Fitting an antibody to a bacterial BolA protein

The site on this bacterial BolA family transcriptional regulator posed a mixed chemical problem. Its helices set small hydrophobic side chains beside arginines and a tyrosine, while the neighboring strands and loops offered histidines, charges of both signs and exposed backbone. An antibody had to cover the greasy parts without stranding polar groups away from water. All structures here were modelled, so every effect on binding is a prediction and not a measurement.

The target sequence: MTQAPSAQQLQTRLQEKLHPQALEVLDESHQHHGHAGANGTGFGSHFRVRITAQVFAGKSAVARHRLVYDALQDFMEQGLHALAIEAKTPQA

The starting antibody variable domains: VH: QVQLVQSGAEVKKPGASVKVSCKAFGYTFTKYDIHWVRQAPGQGLEWVGWIDAEDGMTKYAQKFQGRVTMTRDTSISTAYMELSRLRSDDTAVYYCARSNPGSPFPSMDVWGQGTMVTVSS VL: DIQMTQSPSSVSASVGDRVTIACRASQDNDLLVNWYQQRPGKAPQLLIYANELLQSGVPSRFSGSGSGTDFTLTINSLQPEDFATYYCQQYQISPITFGGGTKLEIK

The two are predicted to dock like this:
């Protein structure tokens, strides 16, 4: 089986591709009682991305989410199972 | 044809448990999450939780934490929801619904027919 | 938790009318909102996902729009089969939450 990606790999990719002003990648893979948002060290299958980037300016929410998803799509082959996206433009 | 088929109606007394099944047809079961949503008579929809069919990971709404257990059996493409220490306000139709977590736009695109659970003394 | 507030809670309309149903989120978390139709005695069915995208098989008289905290479902030229209850849903912030529903009734 392909090893699951880490939150840090996703963060590096998003920084490289989208040049965010703000970025938070949360590993939600083991969201059981007592766990909260911590970066997992095993199988990273469920992530939340909170991202603010100028590239989103003038784009619909659908288009902004697609930009993030496309930047990470090859990680789907590496065991990324679920991706929750919060994609905002910088405040003017 | 993509379909979710649920187990039949249940009548329970307060304090008992109920286990509802949801069998998947026509798609790769492990590729989707299964959500459970309930609807009390005359009321709206309330999310109970979900299970990742591939790895069995769960998340429950806080209201049900400690009383609900979601499981699945990948060999028969079936998800289960068990609710314990039943009380009368657990009377509802319980739906299962699938969602593709790998979609950029996730939604509950296929629903089971619902299972009526009646809790009465 | 994100509350989804629907308005109106019910609406009376005639076949052929245009109806708009509103849904407001309690916070702006860059939400994408889904819409479901529930006919009496039936399970909900997905109509619209991601604010504006039609689910396969849904008639084009249904449309969705919105951004920020304000979202709408519009039904143009109501048909008899459209008399049902409609729910909005946010999926992105746990717990997943639905609006309280809007019952569309024959006038």
């Amino acid at each position: 089986m392909t090893q699951a990606p880490s939150a840090q790999q996703l963060q590096t990719r998003l920084q490289e591709k989208l040049h965010p002003q703000a970025l938070e990648v949360l590993d939600e893979s083991h969201q059981h009682h007592g766990h909260a948002g911590a970066n997992g060290t095993g199988f990273g299958s469920h992530f939340r991305v909170r991202i603010t980037a100028q590239v989103f300016a003038g784009k619909s929410a659908v288009a902004r989410h697609r930009l993030v998803y496309d930047a990470l799509q090859d990680f789907m082959e590496q065991g990324l199972h679920a991706l929750a996206i919060e994609a905002k433009t910088p405040q003017a | 044809q993509v379909q979710l088929v649920q187990s039949g109606a249940e009548v329970k007394k307060p304090g008992a448990s109920v286990k509802v099944s949801c069998k998947a047809f026509g798609y790769t079961f492990t590729k989707y999450d299964i959500h459970w949503v309930r609807q009390a008579p005359g009321q709206g929809l309330e999310w109970v939780g979900w299970i990742d069919a591939e790895d069995g990971m769960t998340k429950y709404a806080q209201k049900f934490q400690g009383r609900v257990t979601m499981t699945r059996d990948t060999s028969i493409s079936t998800a289960y929801m068990e609710l314990s220490r039943l009380r009368s306000d657990d009377t509802a139709v319980y739906y299962c619904a699938r969602s593709n977590p790998g979609s950029p736009f996730p939604s509950m695109d296929v629903w089971g027919q619902g299972t009526m659970v009646t809790v009465s003394s | 938790d994100i509350q989804m507030t629907q308005s109106p809670s019910s609406v009376s309309a005639s076949v052929g009318d245009r109806v708009t149903i509103a849904c407001r989120a309690s916070q702006d978390n860059d939400l994408l909102v889904n819409w479901y139709q529930q006919r009496p005695g039936k399970a909900p069915q997905l109509l619209i996902y991601a604010n504006e995208l039609l689910q396969s098989g849904v008639p084009s008289r249904f449309s969705g729009s919105g951004s920020g905290t304000d979202f709408t479902l519009t039904i143009n030229s109501l048909q008899p089969e459209d008399f049902a209850t409609y729910y909005c849903q946010q999926y992105q912030i746990s717990p997943i939450t639905f609006g309280g529903g809007t019952k569309l009734e024959i006038k």

Residues are numbered sequentially along each chain, without an antibody numbering scheme. Each round edited the current lead, meaning the best design so far, and was compared with it.

Round 1 combined heavy-chain T to R at position 30 with light-chain L to F at position 32 and S to Y at position 94. The leucine had rested against target A61 and H65, while the threonine grazed target H81 and the serine target R48. The variant scored far below the current lead. It had no reliable pose, so crowding by the larger side chains was only a possible explanation.

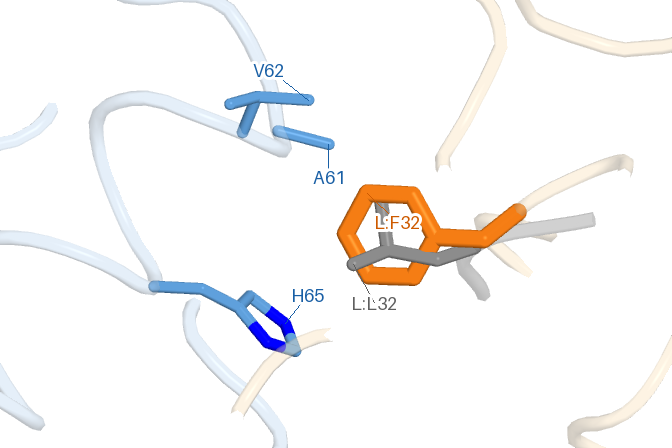
Light-chain L to F at position 32 near target A61, V62 and H65, with the old side chain gray, the new one orange and target residues blue. Each close-up shows one of several predicted models, with close polar atoms joined by dashes; the text counts only contacts that most of the models share.

Round 2 made heavy-chain P to G at position 104, plus light-chain L to I at position 32 and Q to R at position 92. The proline had contacted target Y69, and the leucine target A61 and H65. The glutamine had hydrogen-bonded to target R48 and the I85 backbone. A large predicted loss followed, with no trustworthy pose. A looser loop or an arginine near target R48 could have contributed.

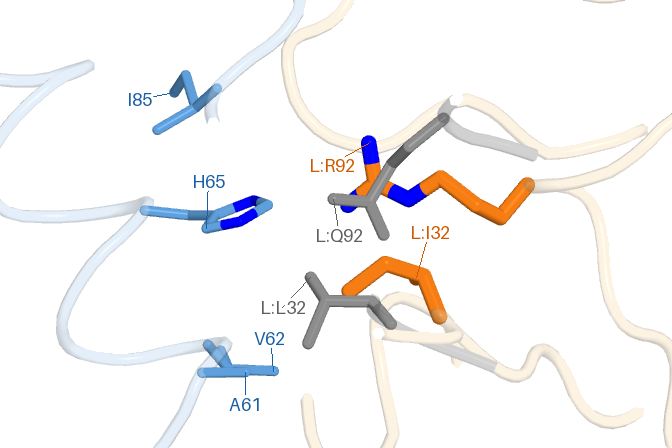
Light-chain Q to R at position 92 and L to I at position 32, with target A61, V62, H65 and I85.

Round 3 tried heavy-chain G to W at position 102 alone. The glycine's backbone had hydrogen-bonded to target Y69 and the H81 backbone. The modelled interaction got much weaker. No dependable pose emerged, but a rigid double ring probably fitted poorly where the two backbones approached so closely.

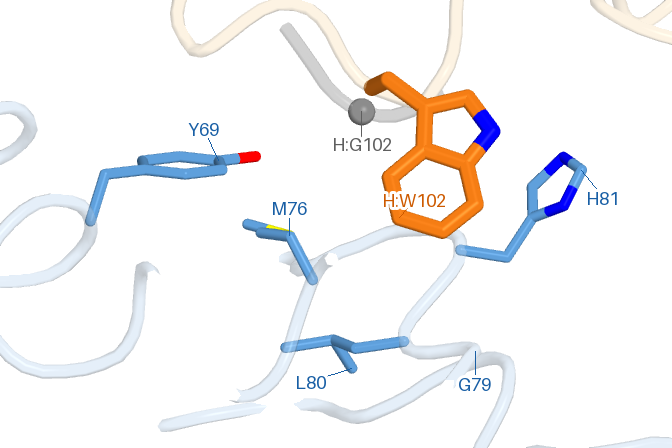
Heavy-chain G to W at position 102, with target Y69, M76 and H81.

Round 4 brought heavy-chain G to Q at position 56 and T to D at position 58, with light-chain I to M at position 93. The glycine had lacked a steady contact, the threonine had brushed target H32, and the isoleucine had skimmed target R48 and E86. This design was more likely to bind, by the model, and became the current lead.

Light-chain M93 now packed against target R48, perhaps because an unbranched, flexible side chain could lie along the arginine. Heavy-chain Q56 and D58 only grazed target H35, with the aspartate also brushing target H32. The methionine made the clearest new contact, though no edit was tested separately.

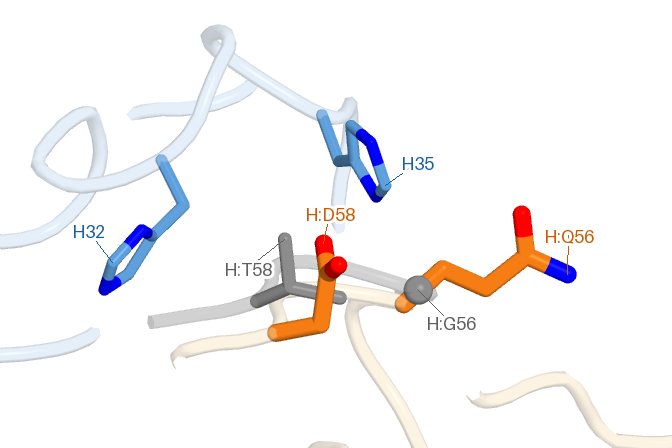
Heavy-chain T to D at position 58 and G to Q at position 56, with target H32 and H35.

Round 5 joined heavy-chain M to N at position 57 with light-chain D to R at position 30 and E to F at position 52. The methionine had lain against target S29 and H46, and the glutamate against target V62. The aspartate had formed a salt bridge with target R64, hydrogen-bonded to H65 and the A87 backbone, and packed against E86 and A87. The predicted loss was large, and the pose was uncertain. Putting a positive charge beside target R64 was one plausible cause.

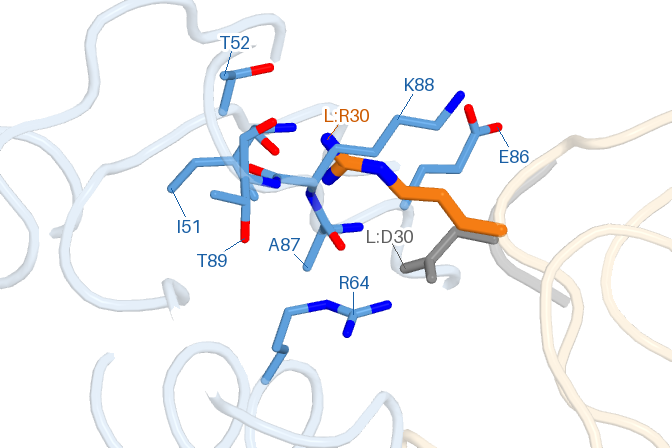
Light-chain D to R at position 30, overlaid on the earlier design's pose near target R64, E86, A87 and K88.

In round 6, the edits were heavy-chain K to L at position 31 and P to V at position 104, and light-chain L to Y at position 32. The lysine had made no lasting contact, whereas the proline met target Y69 and the leucine target A61 and H65. The design scored far below the current lead and could not be placed reliably. Tyrosine may have been too bulky for that stretch of target helix.

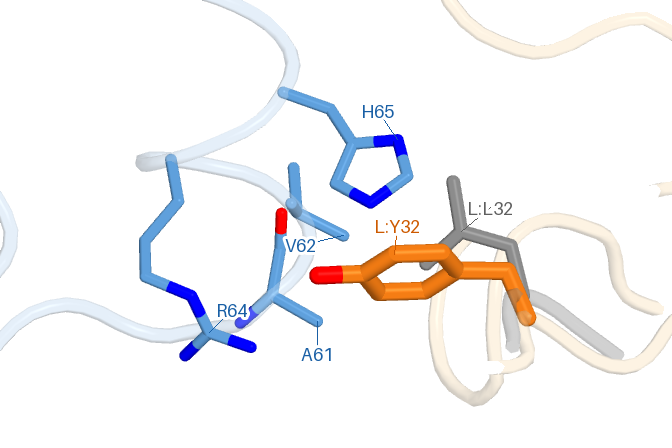
Light-chain L to Y at position 32, overlaid on the earlier design's pose near target A61, V62, R64 and H65.

Round 7 tested heavy-chain M to K at position 57 and P to N at position 101, with light-chain D to S at position 30. The methionine had touched target S29 and H46, the proline target H81 and A82, and the aspartate target R64, H65, E86 and A87. The modelled interaction got weaker.

In a shifted pose, the serine kept the contacts with target E86 and A87 but lost those with R64 and H65. The lysine lay against target H33, and the asparagine scarcely reached target H81, which also lost its hydrogen bond to heavy-chain D33. New packing by heavy-chain F105 and light-chain N29 apparently did not compensate.

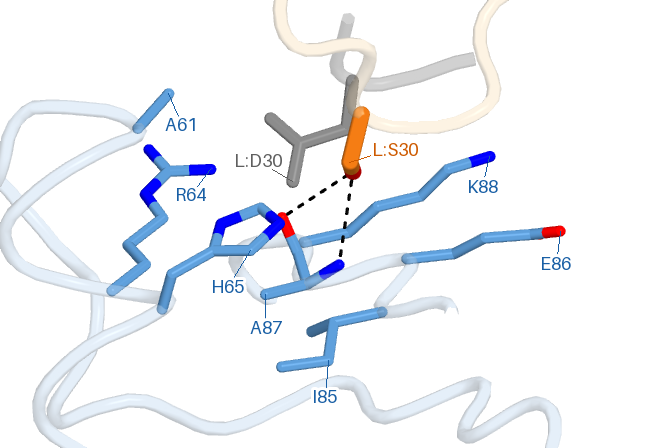
Light-chain D to S at position 30, with target R64, H65, E86 and A87.

Round 8 made one edit, heavy-chain P to E at position 104, where the proline had leaned on target Y69. The variant scored about level with the current lead and was not kept. Glutamate preserved that packing and added packing and a salt bridge with target R66. It also sat near the negative charge of target D70, which may have cancelled the benefit.

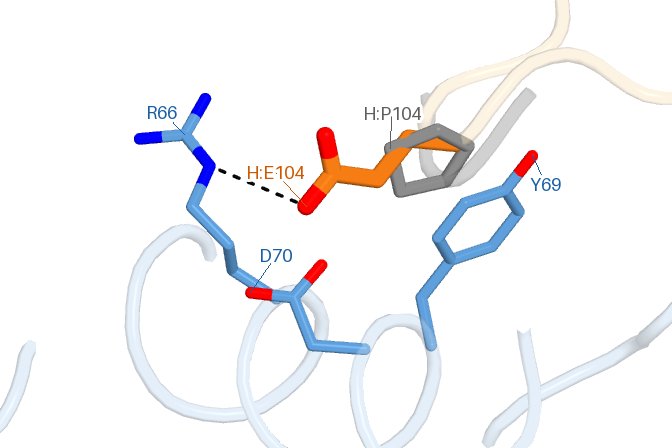
Heavy-chain P to E at position 104, with target R66, Y69 and D70.

Round 9 examined light-chain L to H at position 32, replacing the leucine that sat against target A61 and H65. By the model, this variant was far less likely to bind. It gave no firm pose, but here the loss belonged to a single edit. A flat, polar ring seemed a poor substitute for leucine's hydrophobic shape.

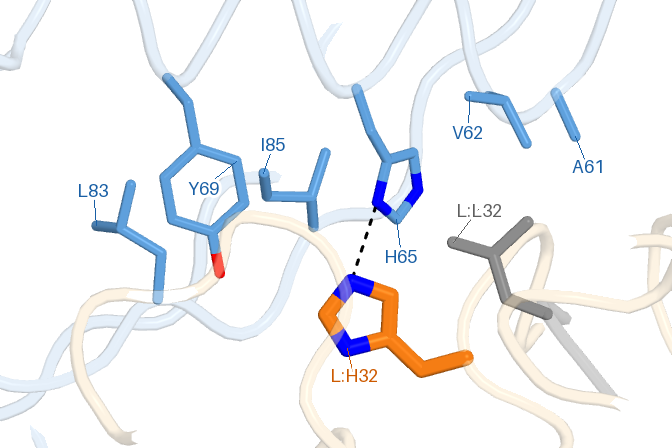
Light-chain L to H at position 32, with target A61, V62 and H65.

Round 10 grouped heavy-chain Q to H at position 56 with light-chain D to S at position 30 and N to F at position 51. The glutamine had brushed target H35 and the asparagine target A61, while the aspartate paired with target R64. The result was a large predicted loss without a settled pose. The same serine had appeared in the milder loss of round 7, suggesting that the accompanying edits mattered too.

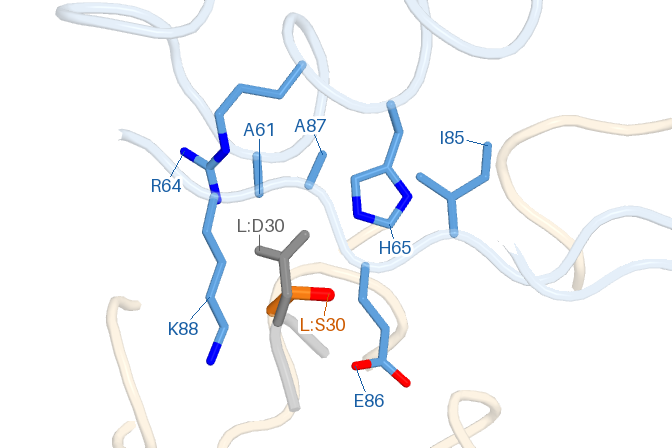
Light-chain D to S at position 30, overlaid on the earlier design's pose near target R64, H65, E86 and A87.

Round 11 introduced heavy-chain G to A at position 102 and F to V at position 105, plus light-chain D to T at position 30. The glycine had hydrogen-bonded to target Y69, the phenylalanine had covered target V62 and R66, and the aspartate had bridged to target R64. The modelled interaction became much weaker. The new contacts were unresolved, although losing both a broad ring and a charge pair could have been costly.

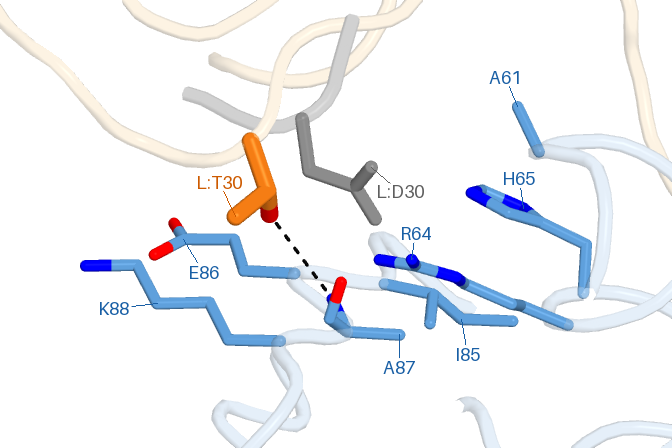
Light-chain D to T at position 30, with target R64, H65, E86 and A87.

Round 12 made heavy-chain T to A at position 30 and D to L at position 55, with light-chain M to L at position 93. The threonine had no steady partner, the aspartate had skimmed target H35, A36 and G37, and the methionine had rested on target R48. The variant scored below the current lead. The alanine made no steady contact either, heavy-chain L55 packed against target H81, and light-chain L93 still met target R48. These contacts did not explain the loss.

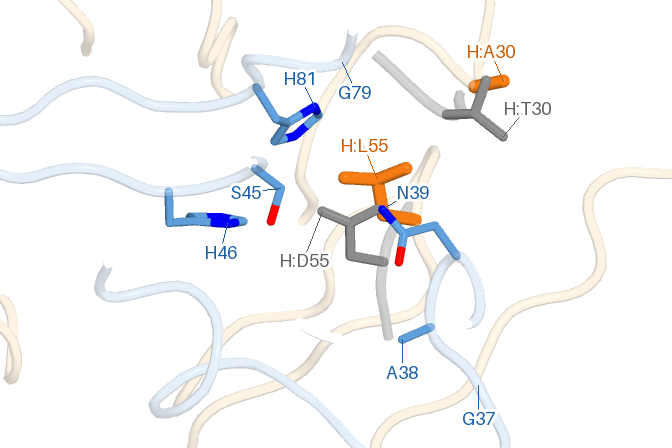
Heavy-chain D to L at position 55 and T to A at position 30, with target G37, S45, H46 and H81.

Round 13 combined heavy-chain P to T at position 101 with light-chain D to E at position 30 and L to V at position 32. The proline had contacted target H81 and A82, the aspartate target R64, H65, E86 and A87, and the leucine target A61 and H65. Binding became far less likely, by the model, and no pose was convincing. Both light-chain edits preserved chemical character, so length and shape may have mattered, though the proline edit could also have been responsible.

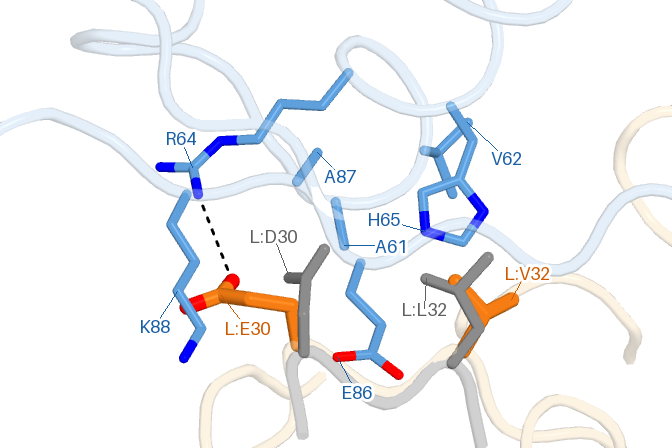
Light-chain D to E at position 30 and L to V at position 32, with target A61, R64, H65 and A87.

Round 14 tried heavy-chain Q to Y at position 56, where glutamine had only just reached target H35. The modelled interaction was essentially unchanged, and the current lead stayed. Tyrosine found no steady contact, suggesting that this position contributed little directly.

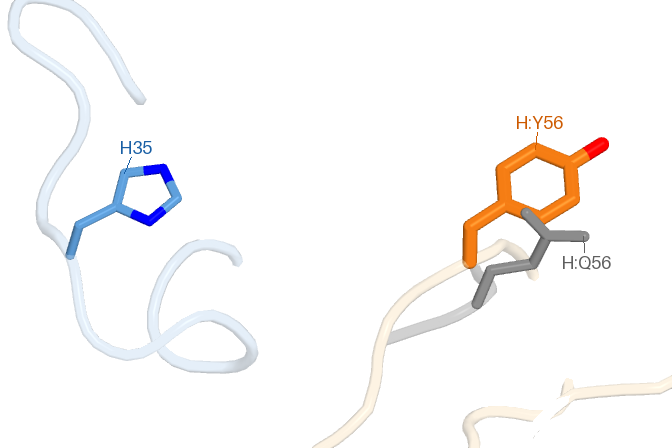
Heavy-chain Q to Y at position 56, with target H35.

Round 15 tested heavy-chain G to K at position 102, whose backbone had hydrogen-bonded to target Y69. There was no clear predicted gain or loss, and the edit was dropped. Lysine retained that bond, packed against target M76 and H81, and hydrogen-bonded to the M76 backbone. Glycine was therefore not essential, and a slender, flexible side chain apparently found room that tryptophan could not.

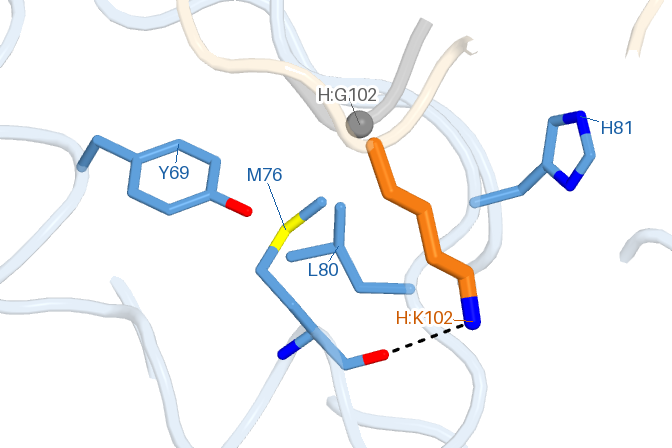
Heavy-chain G to K at position 102, with target Y69, M76, L80 and H81.

Round 16 brought heavy-chain P to G at position 101, with light-chain D to Y at position 28 and L to I at position 32. The proline had sat against target H81 and A82, and the leucine against target A61 and H65. The aspartate's backbone had hydrogen-bonded to target K88. This design scored far below the current lead. With no credible pose to inspect, added loop flexibility and isoleucine's different branching both remained possible causes.

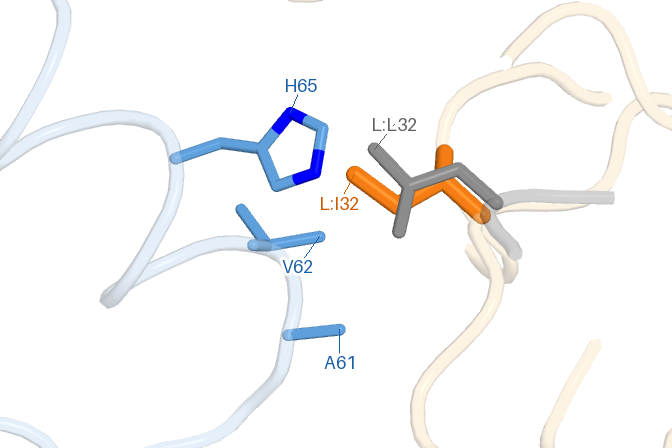
Light-chain L to I at position 32, with target A61, V62 and H65.

Round 17 joined heavy-chain E to Y at position 54 and P to E at position 104 with light-chain L to F at position 53. The old residues had packed against target A38, Y69 and V62, respectively. The modelled interaction got stronger, and all three edits entered the current lead.

Each new residue kept its predecessor's partner, and heavy-chain E104 again bridged to target R66 while lying near target D70. Light-chain L32 gained packing with target V62, and light-chain M93 replaced light-chain D30 against target E86. Heavy-chain D33 lost its hydrogen bond to target H81. Since heavy-chain E104 alone had been neutral, the gain probably required one or both aromatic edits, possibly together with it.

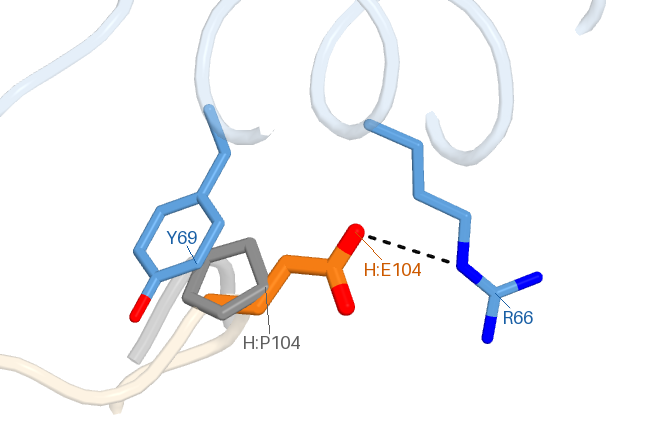
Heavy-chain P to E at position 104, with target R66 and Y69.

Round 18 made heavy-chain D to I at position 33, where the aspartate by then only grazed target H81. The variant scored above the current lead and replaced it. Isoleucine had no steady target contact, so contacts did not explain the gain. Removing a charge that had lost its hydrogen-bond partner may have lowered the cost of shedding water.

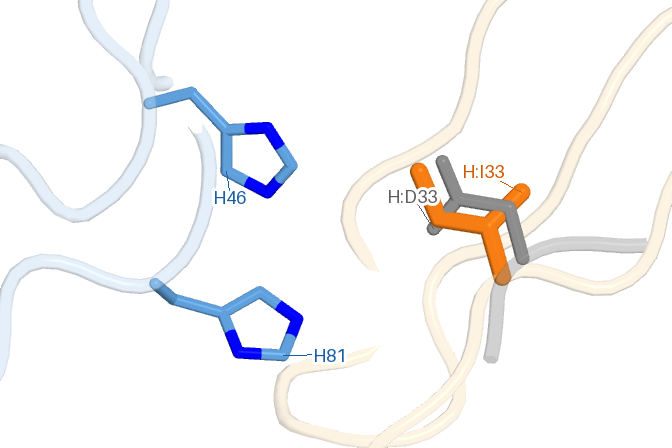
Heavy-chain D to I at position 33, with target H46 and H81.

That design was the best overall and was far more likely to bind than the starting antibody, by the model, with a confidently predicted interface. It carried heavy-chain I33, Y54, Q56, D58 and E104, and light-chain F53 and M93.

The final sequences: VH: QVQLVQSGAEVKKPGASVKVSCKAFGYTFTKYIIHWVRQAPGQGLEWVGWIDAYDQMDKYAQKFQGRVTMTRDTSISTAYMELSRLRSDDTAVYYCARSNPGSEFPSMDVWGQGTMVTVSS VL: DIQMTQSPSSVSASVGDRVTIACRASQDNDLLVNWYQQRPGKAPQLLIYANEFLQSGVPSRFSGSGSGTDFTLTINSLQPEDFATYYCQQYQMSPITFGGGTKLEIK

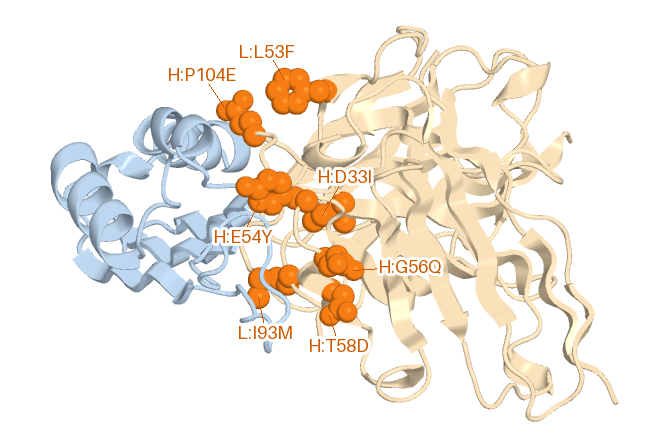
The whole final complex, with the target pale blue, the binder pale orange and side chains that differ from the start as orange spheres.

On the target's helical face, the predictions favored a short acid at light-chain 30 to pair with target R64, and leucine at light-chain 32 against target A61, V62 and H65. Every variant that altered either scored below its lead, although only the leucine was edited alone. Phenylalanines at heavy-chain 105 and light-chain 53 covered target V62, while glutamate at heavy-chain 104 reached target R66 and Y69.

Along the strands and loops, the favored design used heavy-chain P101 and G102 for backbone hydrogen bonds to target L83 and H81, and light-chain Q92 for bonds to target R48 and I85. Heavy-chain D52, never edited, engaged target H46 and H81, and heavy-chain Y54 packed against the latter. Flexible methionines at heavy-chain 57 and light-chain 93 lay against the target's E28 to H30 stretch and E86, respectively.

The predictions argued most directly against histidine at light-chain 32 and tryptophan at heavy-chain 102, and less directly against removing the light-chain D30 charge or the heavy-chain P101 ring. They favored keeping that close-fitting core, adjusting the packing around it, and using a hydrophobic residue at heavy-chain 33 once its acid had lost its partner.